# Tuning a minibinder against dephospho-CoA kinase

The starting design was a 74-residue minibinder that laid one of its beta strands alongside a strand of its target, dephospho-CoA kinase from Pirellulaceae. All structures and outcomes described here were predicted by computation, and none was tested in an experiment.

Target sequence: MKTIGILGGIASGKSAATEALRTLGAVVFDADKAGHRVLEMPEVKEEIRARFSSAVFDDQGNVLRPKIAELVFGDSDQHRQALADLEKISHPRIGQQLEAALHAAEVAGAPAFVVDAPVMIKVGWIRHCDYVLYVDASREKRLERALARNWTKNEFDIREAAQEKLEVKRKLADIEIPNDDDLSQLQAAIRSFWDRYIAPPPGPRGNPR

Starting binder: MILEVSVKGRTIEVELESEEEVILEIQDEKGKVLKRERGKDIKLTFPVKPKFVFVTVYRPDGKPVKEVILAFKQ

Predicted complex (target, then binder):
Amino acid sequence: MKTIGILGGIASGKSAATEALRTLGAVVFDADKAGHRVLEMPEVKEEIRARFSSAVFDDQGNVLRPKIAELVFGDSDQHRQALADLEKISHPRIGQQLEAALHAAEVAGAPAFVVDAPVMIKVGWIRHCDYVLYVDASREKRLERALARNWTKNEFDIREAAQEKLEVKRKLADIEIPNDDDLSQLQAAIRSFWDRYIAPPPGPRGNPR
Amino acid sequence: MILEVSVKGRTIEVELESEEEVILEIQDEKGKVLKRERGKDIKLTFPVKPKFVFVTVYRPDGKPVKEVILAFKQ
Repeated sequence: MKTIGILGGIASGKSAATEALRTLGAVVFDADKAGHRVLEMPEVKEEIRARFSSAVFDDQGNVLRPKIAELVFGDSDQHRQALADLEKISHPRIGQQLEAALHAAEVAGAPAFVVDAPVMIKVGWIRHCDYVLYVDASREKRLERALARNWTKNEFDIREAAQEKLEVKRKLADIEIPNDDDLSQLQAAIRSFWDRYIAPPPGPRGNPR
Repeated sequence: MILEVSVKGRTIEVELESEEEVILEIQDEKGKVLKRERGKDIKLTFPVKPKFVFVTVYRPDGKPVKEVILAFKQ
């Protein structure tokens, strides 16, 4: 089984690339869903309560995600420290879910396993990838796509600032896939990557990579 | 390593931010080498617009270190 990491800027088309890989037969680890599941764990809730108080909980003991977002996303040292503290609580548990999902995919005989990062960089999982893909789109195109999804420019800027810099992501990548054009071109590039590196056609070239 | 890729019609131009010279190779969709250059950039105009190409960067010792997969609008 090959392991694929996906990197890119906010609204670069990472989810479309991930979906194209899923359609080809990859098992996809959903880091956002893993993050949500981690926030439901009793031990995580207790650590969040100790750091952020009961003010970020509803009357049923669930984390109020909009309240957390107000504390961790912003342009102050307090916001940056709050984000670091939240990540210190959540990332070890996300890493455990990732390792379990990888093992399950191997046992199931999946041809590939896909990790959607930025969490991959922060939990140090990038070193386990056979291939790291960077989905490249201009800031102008990424902002256009975010606005079309009813984000504000401010929401886009804040979320982008909370992630690893694009230069860092690009340097980590083995393969870059431009996505300033339409979806069909992205899908064609993903299929060509798949045929070249994941499940090459039978032929005289010997073993696949 | 950061590659800057420019696509204009049937022409691609690739530039590399690197301290050292590398080997840049352009392959067609069938894996045929169309151009190979030692340096920090490569430019190719295609006689016919391809469906996609591979641009591979090798260190001087022959180790592959990065690839760009370019799909062209037909």

The binder's last strand made most of the contacts. Its Glu67 formed backbone hydrogen bonds with target Asp174 and Glu176, and its Ile69 continued the pairing with Glu176. Side chains along this strand reached the neighboring target helices, while binder Phe52 and Phe54 rested on the helix carrying Ser192 and Arg196. Near the binder's N-terminus, Ile2 and Leu3 met target Lys171 and Arg170, respectively.

Each trial made one or more substitutions in the best design so far, called the reference, and was judged against it.

Trial 1. Versus the starting design, binder Lys66 to Ile was predicted to bind far worse. The lysine had formed a salt bridge with target Glu176 and hydrogen bonds to the backbone of Arg170 and Ala173. The variant could not be placed reliably on the target. Isoleucine has neither lysine's reach nor its charged tip, so losing those polar contacts was a likely cause.

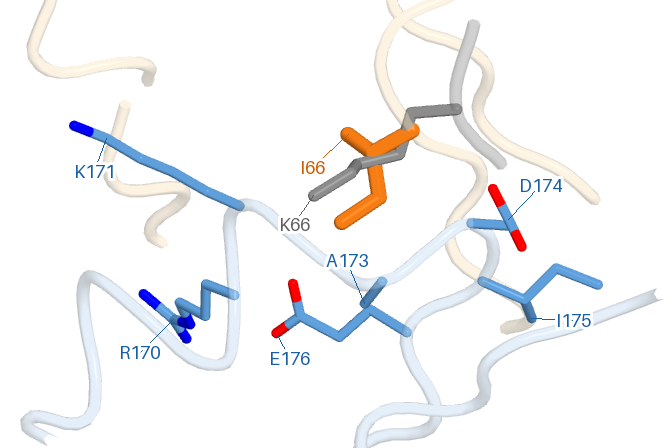
Binder Lys66 to Ile, with the old side chain in gray, the new one in orange and target residues, including Arg170, Ala173 and Glu176, in blue. Each close-up shows one of several predicted models, with close polar atoms joined by dashes; the text counts only contacts that most of the models share.

Trial 2. Binder Glu4 to Phe, Val68 to Asn and Ala71 to Leu were together computed to be strongly unfavorable. Glu4 had only grazed target Arg170, but Val68 had lain against Glu176 and Pro178, and Ala71 against Gln185. No dependable complex emerged. Asparagine may have suited the strand less than valine, or leucine may have crowded alanine's spot, but the effects could not be separated.

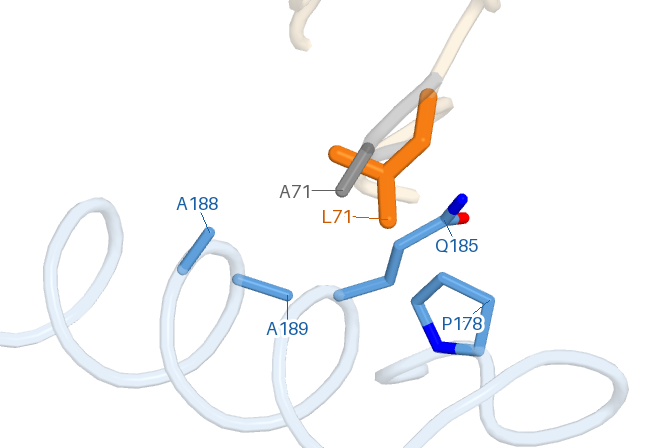
Binder Ala71 to Leu, near target Gln185, Ala188 and Ala189.

Trial 3. One substitution was made in the binder, Glu67 to His, and the predicted outcome for binding was a decline. Besides pairing through its backbone, the glutamate had made a salt bridge with target Arg196 and a hydrogen bond to Tyr197. The histidine variant's position was uncertain, so the contacts could not show whether the trouble lay in removing glutamate or in accommodating the ring.

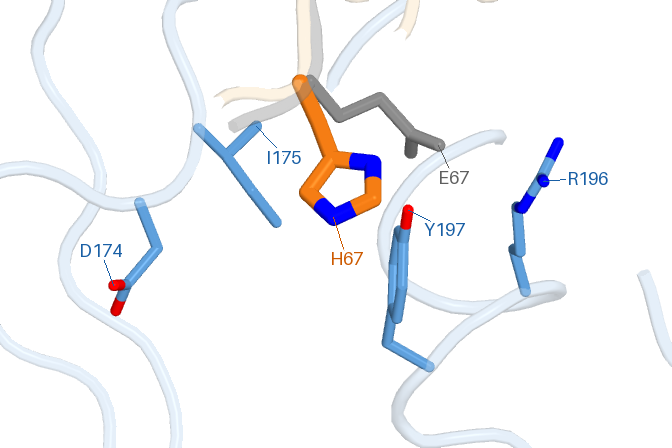
Binder Glu67 to His, near target Asp174, Arg196 and Tyr197.

Trial 4. With binder Leu3 to Phe and Glu4 to Asn, the modelled interaction benefited. Position 3 kept its backbone hydrogen bond to target Arg170, and Asn4 formed a hydrogen bond with that same arginine, which the glutamate had merely brushed. The shorter, neutral amide may have been better placed, although the phenylalanine could also have contributed. Both substitutions entered the reference.

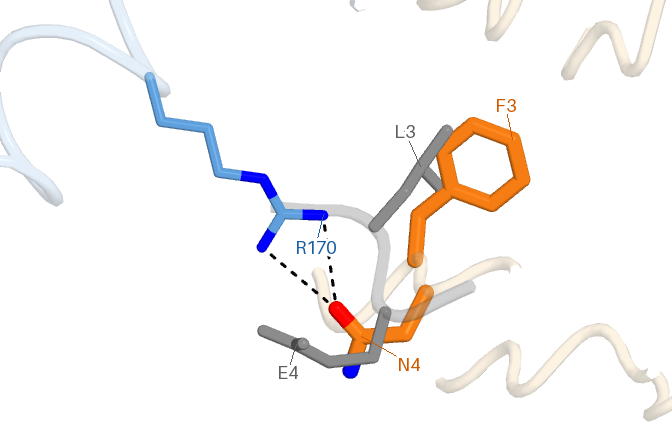
Binder Leu3 to Phe and Glu4 to Asn, beside target Arg170.

Trial 5. Compared with the new reference, a binder carrying Lys66 to Met and Glu67 to Ser was expected to bind far worse. The pair removed the charges that had met target Glu176 and Arg196, and no convincing arrangement of the complex was found. Methionine is long but lacks lysine's amino group, so the result was consistent with trial 1, though serine may have shared the blame.

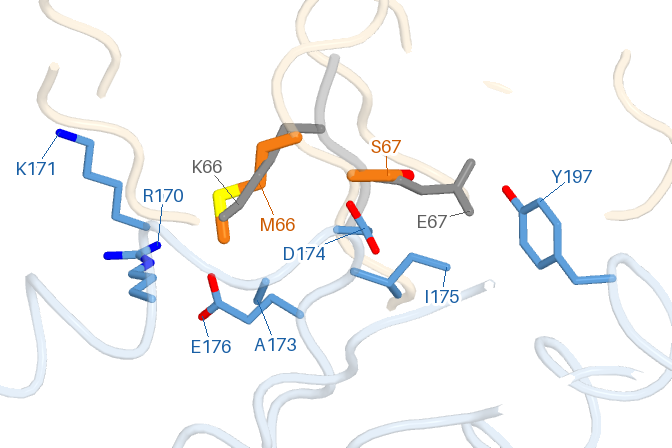
Binder Lys66 to Met and Glu67 to Ser, near target Arg170, Asp174, Glu176 and Tyr197.

Trial 6. For binder Phe54 to His with Val68 to Gln, the prediction was strongly unfavorable. Phe54 had leaned on target Arg196, and Val68 on Glu176 and Pro178. The variant's own contacts could not be established. Even charged residues offer hydrocarbon stretches for packing, and the more polar replacements may have covered these poorly.

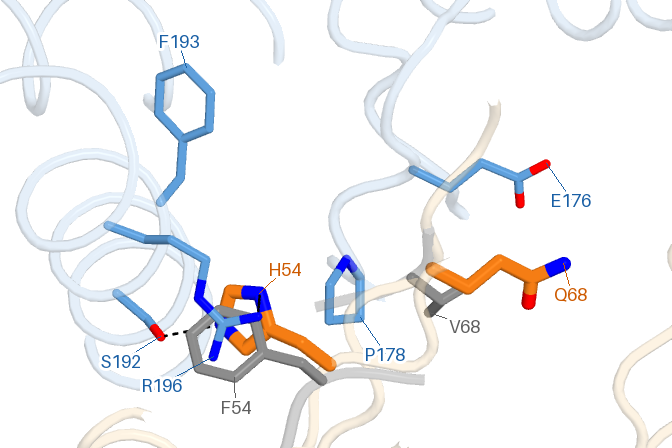
Binder Phe54 to His and Val68 to Gln, near target Glu176, Pro178, Ser192 and Arg196.

Trial 7. The binder received Asn4 to Glu and Glu13 to Asp, and predicted binding declined. Restoring glutamate at position 4 removed the hydrogen bond to target Arg170, while position 13 had no lasting target contact in either form. Binder Ile2 gained a contact with target Glu167, evidently without making up the difference. Position 4 was the likelier cause, but it was not changed alone.

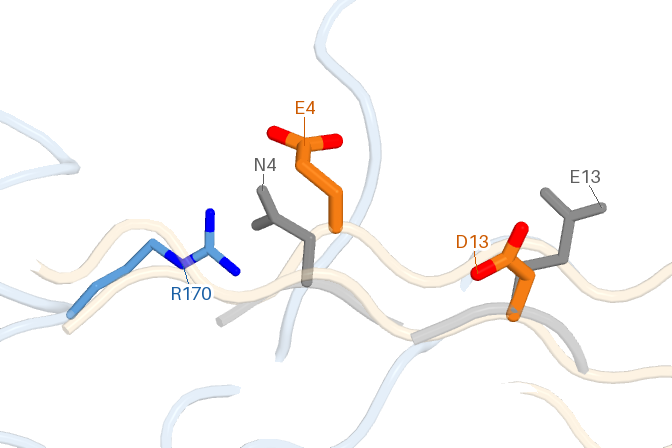
Binder Asn4 to Glu and Glu13 to Asp, shown with target Arg170.

Trial 8. The computed interaction between the target and the binder's Phe3 to Asp variant suffered badly. Phe3 had bonded to target Arg170 through its backbone, which aspartate could in principle also do, yet the variant had no trustworthy placement. That contact therefore did not explain the result. Aspartate is a poor strand former, and a charge in place of a hydrophobic residue may have unsettled the binder's first strand.

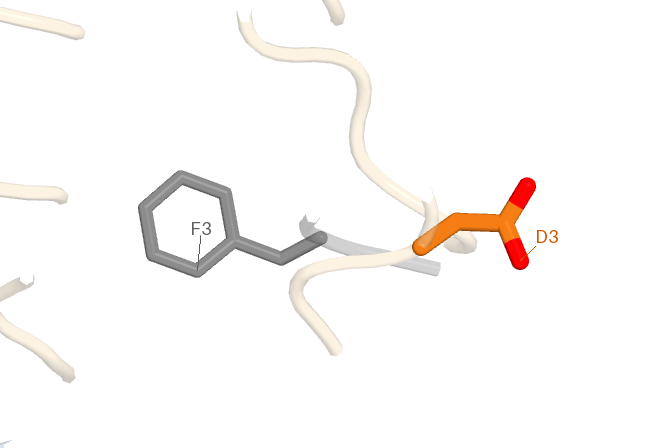
Binder Phe3 to Asp, with no target residue close enough to be drawn.

Trial 9. Versus the reference, binder Pro64 to Met was predicted to bind better. The proline, in a loop leading into the last strand, had made no persistent target contact, whereas methionine just reached target Tyr197. So light a touch explained little, and freeing the loop from proline's rigid ring may also have helped. Met64 was carried forward.

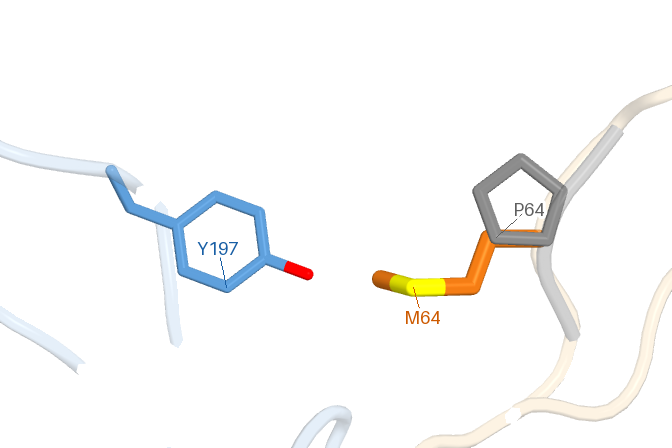
Binder Pro64 to Met, beside target Tyr197.

Trial 10. Binder Ser6 to Lys, Phe52 to Val and Leu70 to Val were together computed to be strongly favorable. Val52 nestled against target Ala188 as well as Ser192, which the phenylalanine had already touched. Val70 only skimmed target Pro178, where leucine had packed, and position 6 stayed out of the interface. The hydrogen bond from binder Asn4 to target Arg170 disappeared, as did a contact between binder Ala71 and target Ala189, so neither seemed essential. Compact, strand-favoring valines may have seated the sheet better, but no single substitution could be credited. All three joined the reference.

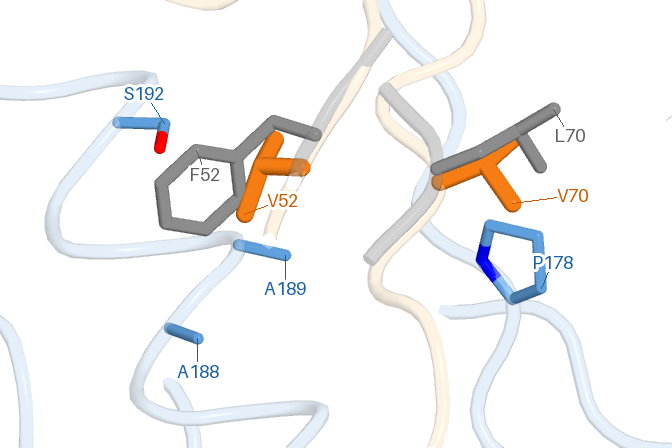
Binder Phe52 to Val and Leu70 to Val, near target Pro178, Ala188, Ala189 and Ser192.

Trial 11. The next substitution was binder Val52 to Asn, and the expected outcome was weaker binding. Asparagine kept the contacts with target Ala188 and Ser192 and even added a hydrogen bond to the serine. A polar group gives up bonds to water when it enters an interface, and the new bond may not have repaid that cost. Asparagine also favors strands less than valine does.

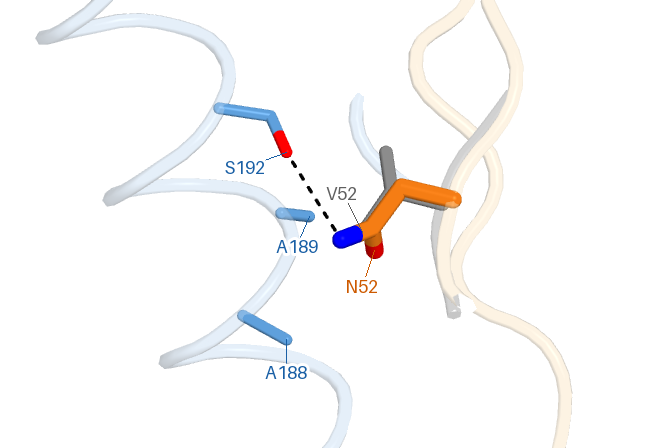
Binder Val52 to Asn, facing target Ala188, Ala189 and Ser192.

Trial 12. With binder Ile69 to Leu and Ala71 to Glu, the predicted interaction suffered greatly. Ile69 had fitted into a hydrophobic patch formed by target Ile175, Ala189 and Phe193, while Ala71 had sat against Gln185 and bonded to it through the backbone. The variant yielded no reliable binding geometry. Leucine's different branching may have spoiled the fit, or glutamate may have been too large and polar for position 71.

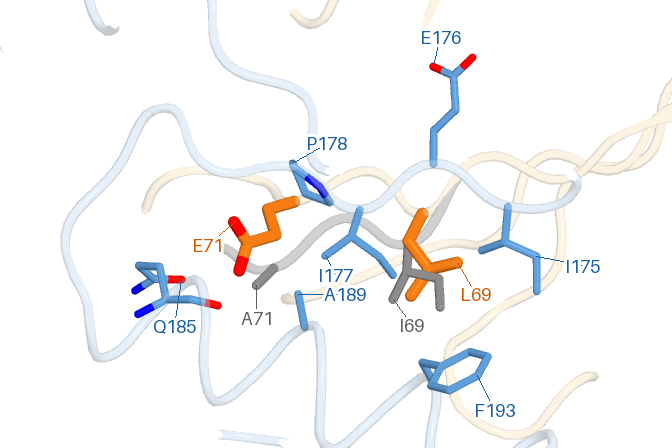
Binder Ile69 to Leu and Ala71 to Glu, near target Ile175, Gln185, Ala189 and Phe193.

Trial 13. Against the reference, binder Phe54 to Asn was modelled as binding worse. The aromatic ring had covered target Ser192 and Arg196, one helical turn apart, and the smaller asparagine scarcely reached either. Because the substitution came alone, it gave more direct support than trial 6 for the value of phenylalanine's broad, nonpolar face here.

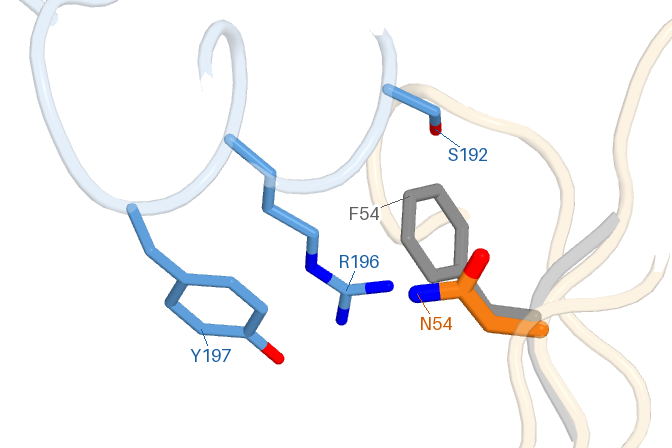
Binder Phe54 to Asn, facing target Ser192, Arg196 and Tyr197.

Trial 14. Binder Val70 to Glu was predicted to be unfavorable. Glutamate made fuller contact with target Pro178 than valine had, but binder Val68 lost its packing against target Glu176, and binder Ala71 lost its backbone hydrogen bond to Gln185. The local gain seemed to come at the expense of how the surrounding strand sat.

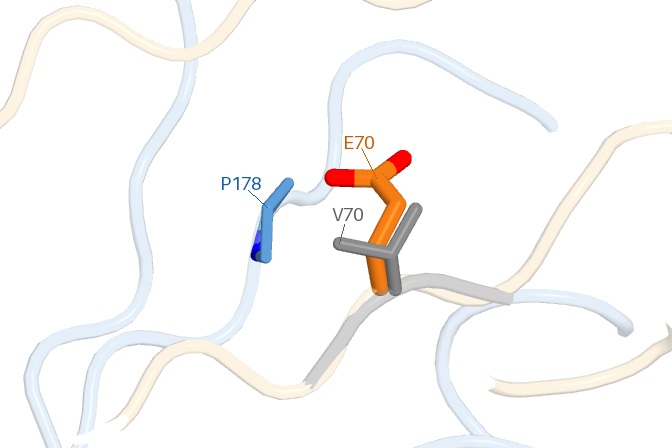
Binder Val70 to Glu, beside target Pro178.

Trial 15. Three substitutions were made in the binder, Val52 to Tyr, Phe54 to Trp and Glu67 to Tyr, and computed binding fell steeply. The original residues had all faced the target helix running through Ala188, Ser192, Arg196 and Tyr197. The variant could not be positioned with any certainty. Enlarging all three side chains at once may have crowded that helix and held the pairing strands apart.

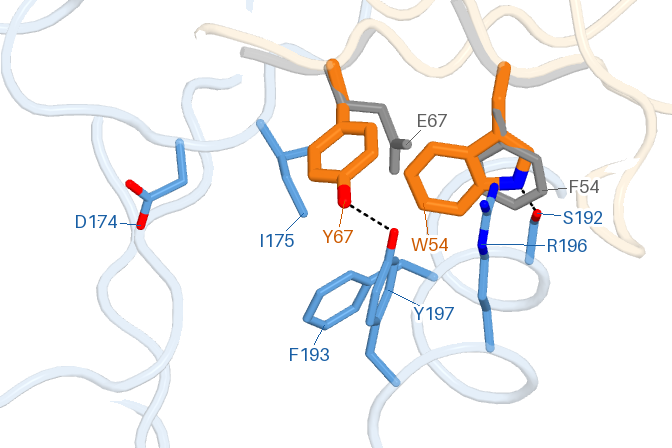
Binder Phe54 to Trp and Glu67 to Tyr, near target Ser192, Phe193, Arg196 and Tyr197.

Trial 16. The predicted interaction between the target and the binder's Glu67 to Val variant was essentially unaffected. Valine kept the backbone bonds to target Asp174 and Glu176 but gave up the salt bridge to Arg196 and the contacts with Tyr197. Meanwhile, binder Asp28 and Glu29 gained backbone hydrogen bonds to target Arg196, and Glu29 also bonded to Ser192. Those gains may have compensated, and valine may have supported the strand better than histidine did in trial 3. The reference kept Glu67.

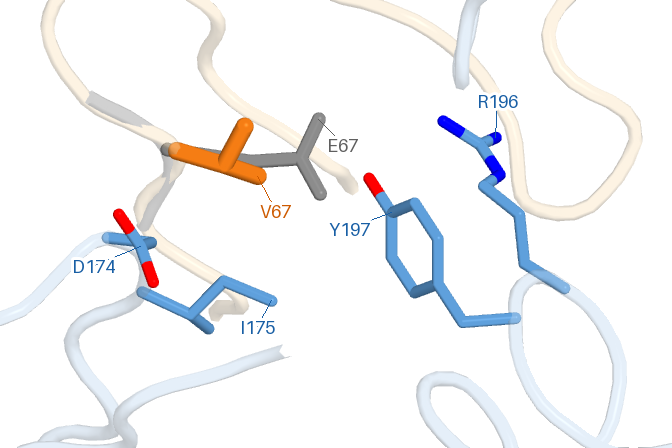
Binder Glu67 to Val, near target Asp174, Ile175, Arg196 and Tyr197.

The best design overall came from trial 10 and was predicted to bind far better than the start, with a confidently modelled interface. It carried Leu3 to Phe, Glu4 to Asn, Ser6 to Lys, Phe52 to Val, Pro64 to Met and Leu70 to Val.

Final binder: MIFNVKVKGRTIEVELESEEEVILEIQDEKGKVLKRERGKDIKLTFPVKPKVVFVTVYRPDGKMVKEVIVAFKQ

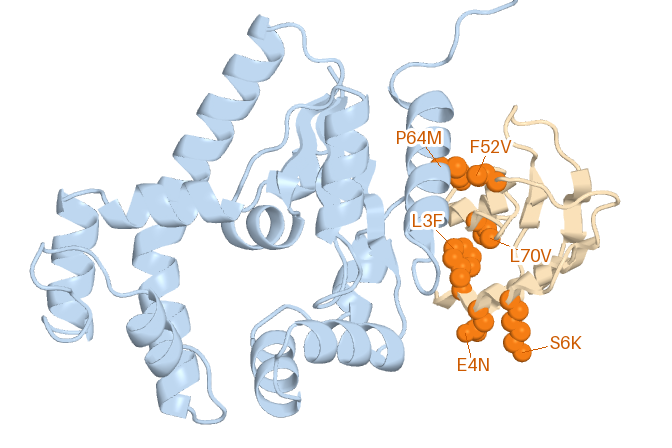
The whole final complex, with the target in pale blue, the binder in pale orange and the side chains that differ from the start as orange spheres.

For this target, the predictions favored a binder strand paired backbone to backbone with target Asp174 and Glu176. Along that strand, they favored a long, positive Lys66 for target Glu176, a nonpolar Val68 against Pro178, a branched Ile69 in the patch of Ile175, Ala189 and Phe193, and a small Ala71 beside Gln185. Of these, only Lys66 was tested alone. Binder position 67 accepted glutamate or valine about equally, though histidine fared worse, suggesting that its salt bridge could be replaced while the backbone pairing held.

Facing the target helix at Ala188, Ser192 and Arg196, the preferred binder combination was a compact Val52 and an aromatic Phe54. At the margins, the predictions favored methionine over proline at binder position 64 and a hydrophobic residue at position 3, whose phenylalanine lay against target Glu176 in the final complex. They argued against removing the charge at binder position 66, putting acids at 3 or 70, making 52 or 54 small and polar, and loading the helix-facing positions with several bulky rings at once.